Researcher: The target is a DUF3801 domain-containing protein from Actinomycetota, possibly one domain of it: MASDYGDEAGSKMIDDFMRFAERMGERAMYTRAAQMQKAFQNATRSAQEIAGVGSDEHEQPEWAKLDMQEFQGIGDYDGIKGIIEDRLAAHGVSSAWFPDPETGKEYLLFRIADAKEVWQSFAELARETDDACAKAAEKIREQHEKEPSRDRDDRTLDERAEDAREASAALEAERSTTKALSKEPRFQEMRAK

The starting design is a 63-residue minibinder: MTKKELLKELDRRGRALSRLMKLRKKNAPEYSDETAEEFAEFIAKEKKEFKEFAAEVFAEIAK

A model of the two together, with the target as the first chain:
């Protein structure tokens, strides 16, 4: 389980596009971005319909299932799930994935009471998709300009960027793991040093 | 547990996790990098456990 320095969901989307483009190419990245934008827009509408039906004054622990079929057809669906989870977490939405083994369909589970935050999350992602993809393309171009294509050492720049991220993550993971094993209630004192 | 009891427990856990995530967001600007990483890892663990429980609940309800 990677627990790195991920910024907010927007930066996670940029990193996701960069990793996808490195494996599948920029043309595939642009196709995927268009598919994601449409899927986020459709998910926004679906969540808005759920919010419109919303729980009434009766107190019920009601859960919604949002169909993920459109996302499941997009390349690197697991990466998209991570983007959605991070954005939902930023809005304080508890969510889960429910795979139906008989059909292969997967659903996003969330409390109906959170439906507004869910559609806001999808709307934000829909609006951010094109910019994140463009920024990923820009970063890929910058990496290419720093590596002379004919004279580049194999994987030197990619290895340096990956090494820096891994080193930083390893240091923070080591420190966090040590403190996470503590039984002290540090969360009562959630403040900067 | 009955289906109703399972859904109530899932709701309880969901509300608790939501409060934890909101607390992190509220206090994040004041966290040191070390504290932010620890909190993020704690929440990641709690999210994983919540997701596993939710999957079990909804699988049971679907029977």

Where does it sit?

Modeller: Its two helices lie across the target strands bearing W63, S95 and F98, the loop at G92 and S94, and the helix bearing E85, D86 and A89. Structures and outcomes alike come from computed comparisons of interfaces, not from measurement. Each step alters the parent, the best binder so far.

Researcher: What do K47R and E49K do?

Modeller: The modelled interface improves, and this becomes the parent. On helix 2, K47 only grazes target A89, whereas arginine rests against it and forms a salt bridge with target D86. Position 49 makes no lasting contact either way, so arginine's reach is the likelier cause, though the swaps come together.

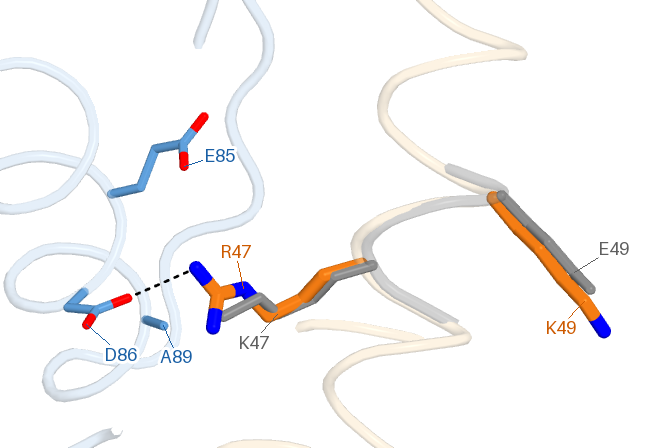
K47R and E49K near target E85, D86 and A89, with old side chains gray, new ones orange and target residues blue. Dashes in these pictures mark polar contacts in a single prediction; the text goes by what most predictions agree on, which may be fewer bonds.

Researcher: And R47V with A59L?

Modeller: Predicted affinity is far lower, so the parent stays. L59, late in helix 2, gains contact with target F98 and P101, but the short, uncharged V47 loses both D86 and A89. That loss plausibly dominates.

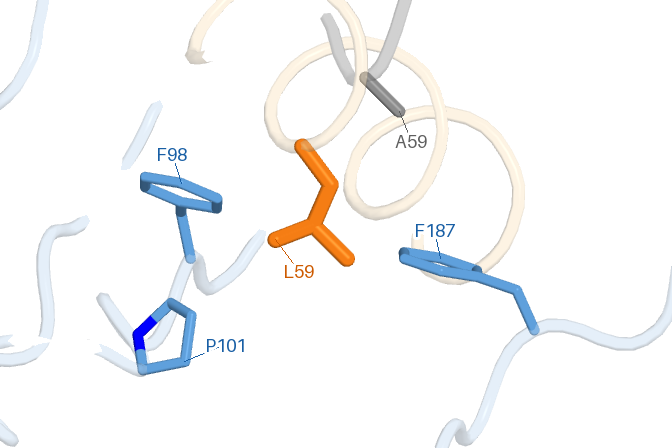
A59L with target F98, P101 and F187.

Researcher: What about L10A, R24K and R47L?

Modeller: The calculation strongly disfavors them, and they are dropped. No reliable placement emerges, so I can only reason from the parent. Alanine would shrink helix 1's contact with target W63, and leucine cannot pair with target D86. R24 has no regular partner to lose.

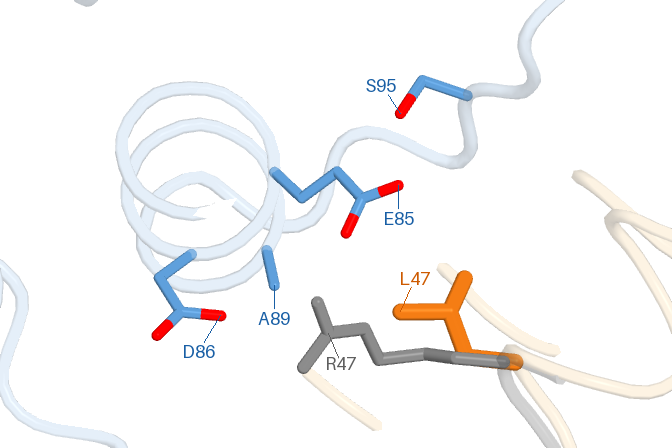
R47L overlaid on the parent's pose, with target E85, D86, A89 and S95.

Researcher: What does M21Y do?

Modeller: It is expected to enhance affinity and is kept. Both side chains, on helix 1, lie against target A89, G92 and V93, but the broad ring may cover these small residues better. The binder also resettles, bringing its L17 against target S94.

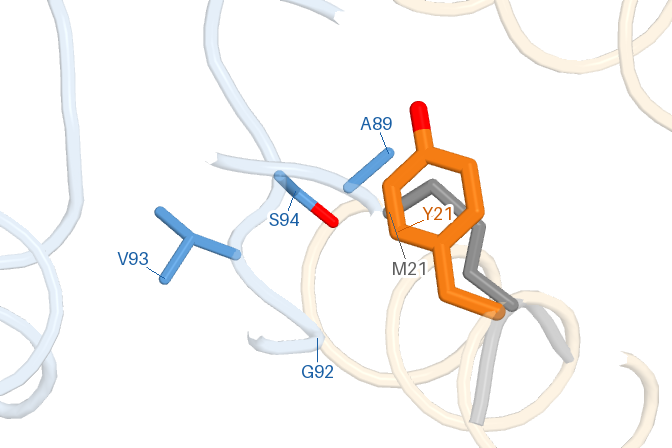
M21Y with target A89, G92, V93 and S94.

Researcher: How about Y31W, E37L and F42M?

Modeller: Predicted affinity is essentially unchanged, and the parent stands. Loop position 31 and helix 2 position 37 stay clear of the target. M42 meets target F187 more fully than F42 does, with no evident net benefit.

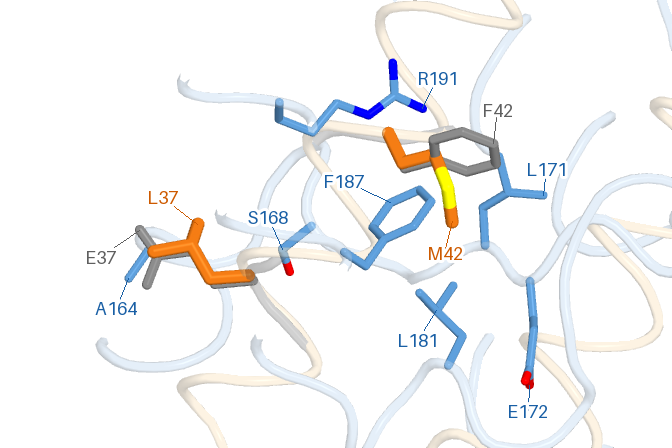
F42M and E37L with target A164, S168, L171, E172, L181, F187 and R191.

Researcher: And S18T?

Modeller: The modelled interface deteriorates, so serine stays. Threonine keeps this helix 1 position's hydrogen bonds to target G92 and S94, and even adds contacts with both. However, the binder moves and its K22 leaves G92. The extra methyl may fit awkwardly against the loop, though the contacts don't settle it.

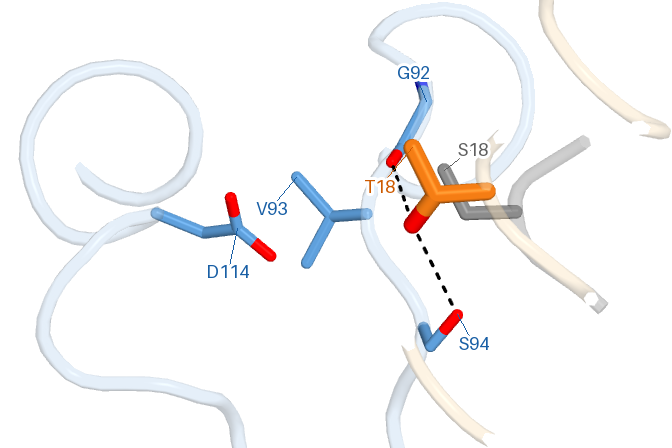
S18T with target G92, V93, S94 and D114.

Researcher: What happens with R47L and A55W?

Modeller: They are expected to reduce affinity sharply and are discarded. The model cannot place this binder with confidence. Leucine gives up the bridge to target D86, and tryptophan might crowd helix 2 where A55 just reaches target F98. Either could be responsible.

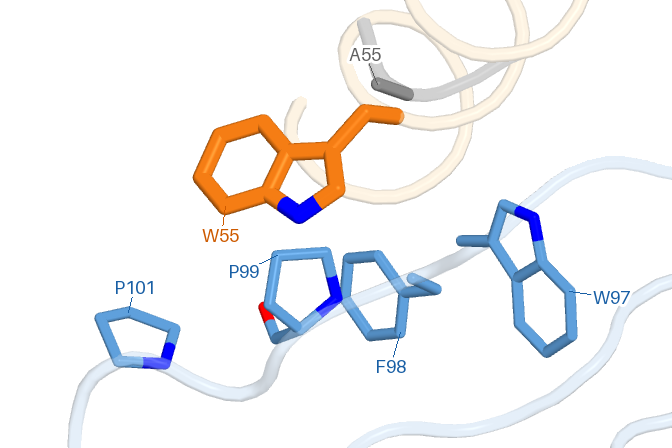
A55W overlaid on the parent's pose, with target W97, F98, P99 and P101.

Researcher: And A55V with A62Q?

Modeller: The pair is favored by the calculation and carried forward. Both alanines only brush target F98. V55 lightly touches W97 as well, while Q62, at the end of helix 2, lies against the F98 ring. Modest growth seems to fill space here, though neither swap is isolated.

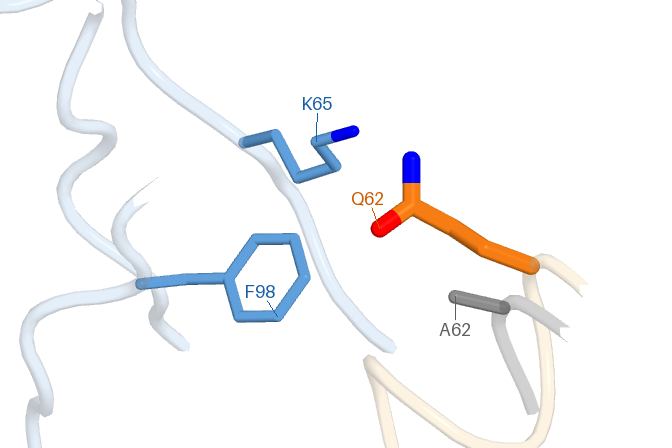
A62Q with target K65 and F98.

Researcher: What does R15E do?

Modeller: Predicted affinity holds about level, so R15 remains. This helix 1 arginine leans on target R111 despite their like charges, and glutamate makes a salt bridge instead. Perhaps that attraction only offsets the lost packing.

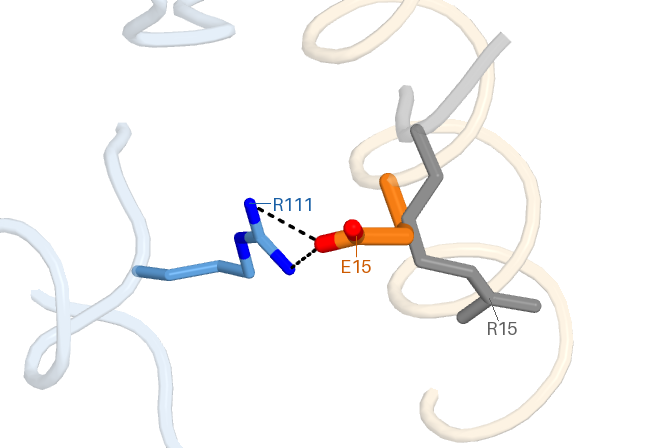
R15E with target R111.

Researcher: How do L10M, G14S and A54E fare?

Modeller: The modelled interface deteriorates badly, with no dependable pose, and the parent is retained. In the parent, L10 touches target W63, the G14 backbone hydrogen-bonds to target S94, and A54 on helix 2 skims target A96 and L109. A charge beside those nonpolar residues could be costly, as could a hydroxyl at 14, but the effects can't be separated.

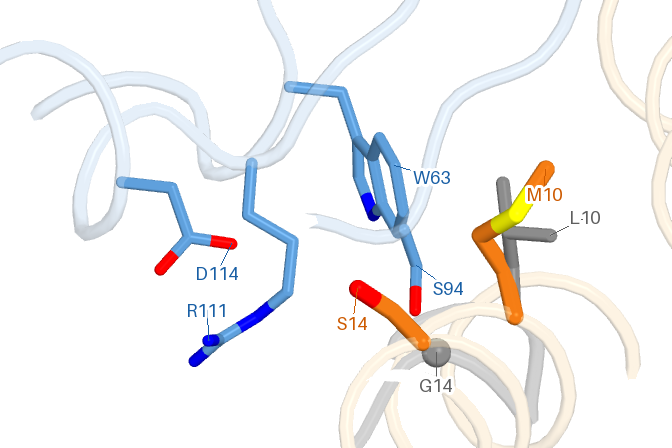
G14S and L10M overlaid on the parent's pose, with target W63, S94, R111 and D114.

Researcher: And Y21E?

Modeller: Predicted affinity drops steeply, so tyrosine stays. Glutamate keeps target A89 but loses G92 and V93, and the binder's R47 parts from target D86. A charged group seems a poor replacement for a ring on this largely nonpolar patch.

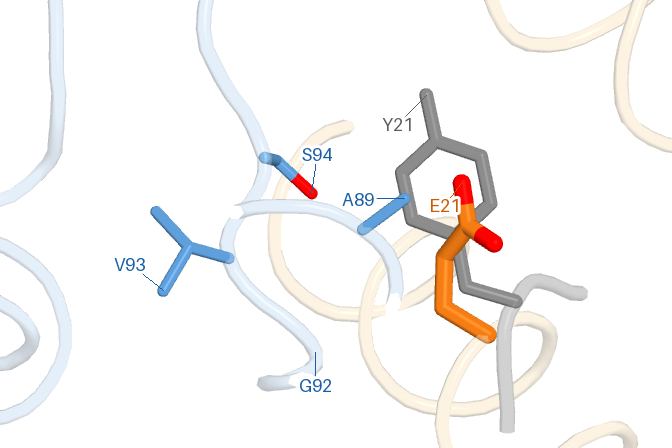
Y21E with target A89, G92, V93 and S94.

Researcher: What about L7A and K51Q?

Modeller: The calculation shows no clear preference, and the parent holds. Position 7 on helix 1 is marginal either way. On helix 2, Q51 gives up the salt bridge to target E85 but keeps A96 and hydrogen-bonds to the W97 backbone. The binder's R47 switches from target D86 to E85 and bonds to the S95 backbone, which may compensate.

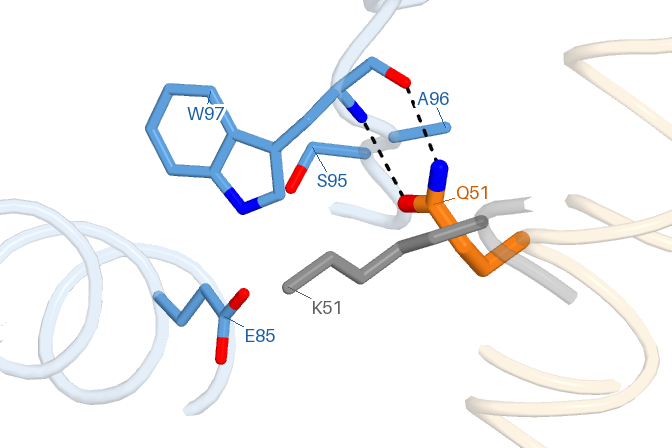
K51Q with target E85, S95, A96 and W97.

Researcher: And G14A, Y31W and A59L?

Modeller: Predicted affinity is higher, making this the parent. A14 keeps the backbone bond to target S94 and adds a methyl against W63 and R111. L59 reaches target F98 and P101, while W31 finds no stable partner. Positions 14 and 59 probably supply the gain, in unknown shares. Since L59 is accommodated here, R47V looks more responsible for the earlier loss.

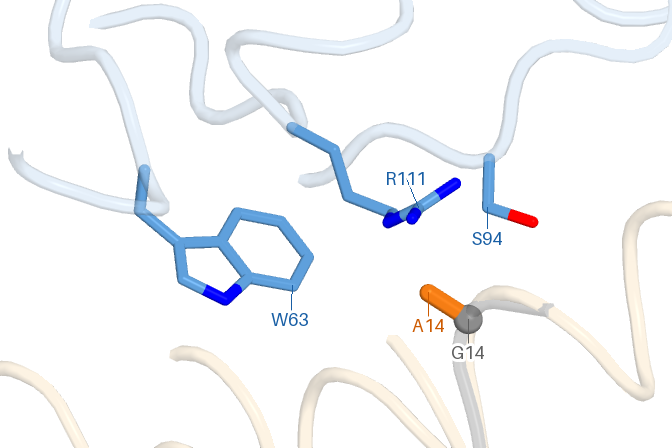
G14A with target W63, S94 and R111.

Researcher: What do T35S and E38L do?

Modeller: They leave predicted affinity much the same and are not adopted. On helix 2, S35 loses threonine's contact with target A167, and L38 loses glutamate's faint touch on target L171. This edge appears to contribute little.

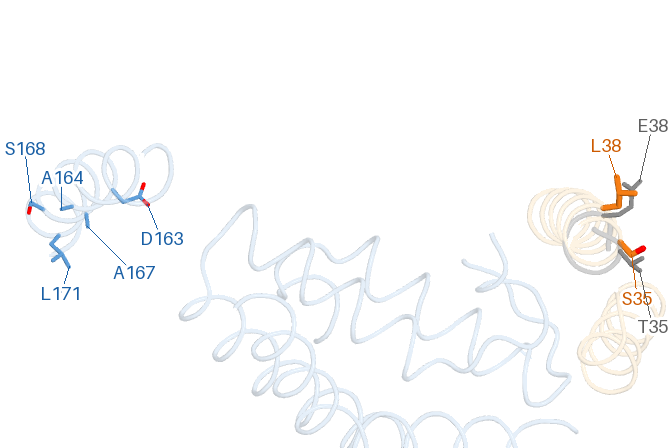
E38L and T35S with target D163, A164, A167, S168 and L171.

Researcher: How about E9A, A28R and F50I?

Modeller: These are disfavored by the calculation and set aside. On helix 2, F50 spans target W63, S94 and S95, and the smaller isoleucine holds none of them. On helix 1, position 9 loses only a glancing contact with target L181, and 28 has none. The missing ring is the likeliest cause, despite new contacts from binder D11 to target R111 and binder S18 to target S94.

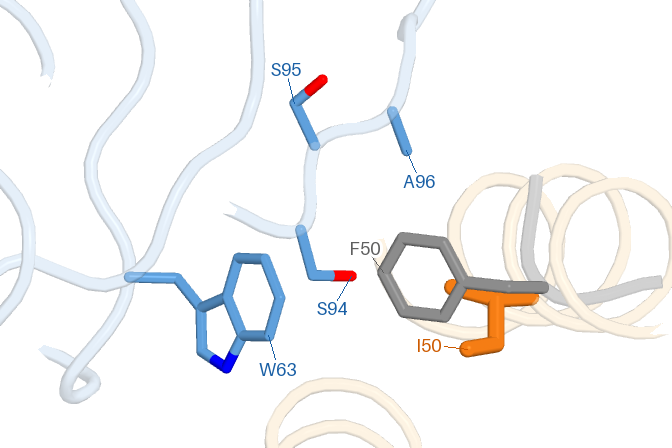
F50I with target W63, S94, S95 and A96.

Researcher: And Y21L with Q62M?

Modeller: They are expected to reduce affinity, so the parent is kept. M62 meets target F98 as glutamine does. L21 retains target A89 and G92 but misses V93, and the bridge from binder R47 to target D86 goes. This suggests position 21 needs reach as well as nonpolar character.

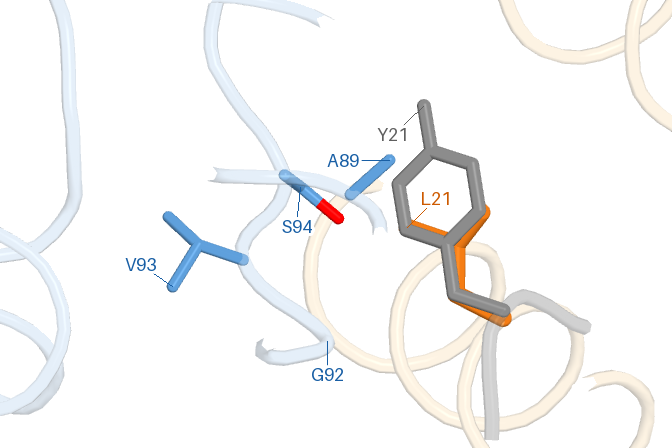
Y21L with target A89, G92, V93 and S94.

Researcher: Which design is best overall?

Modeller: The one carrying G14A, M21Y, Y31W, K47R, E49K, A55V, A59L and A62Q. Its interface is confidently modelled, and its predicted affinity is far higher than the start's.

Its sequence is: MTKKELLKELDRRARALSRLYKLRKKNAPEWSDETAEEFAEFIAKERKKFKEFAVEVFLEIQK

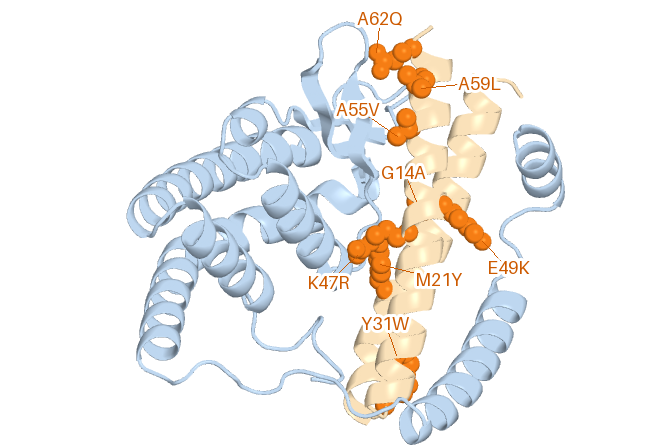
The whole final complex, with the target pale blue, the binder pale orange and side chains that differ from the start as orange spheres.

Researcher: What does this target want from a binder?

Modeller: The predictions favor aromatic rings at binder 21, over target A89, G92 and V93, and at binder 50, over target W63, S94 and S95. They favor arginine at 47 facing the target's acidic E85 and D86, and small residues along the target loop, with alanine at 14 and serine at 18. Binder L10 stays against target W63, while V55, F58, L59 and Q62 gather around target F98. Several of these preferences rest on combined swaps.

They argue against glutamate at 21, threonine at 18 and, less certainly, leucine at 21, aliphatic residues at 47 and shrinking 50. Reversing the charge at 15 or altering the outlying positions 35, 37, 38 and 42 brings no predicted gain in the forms tried.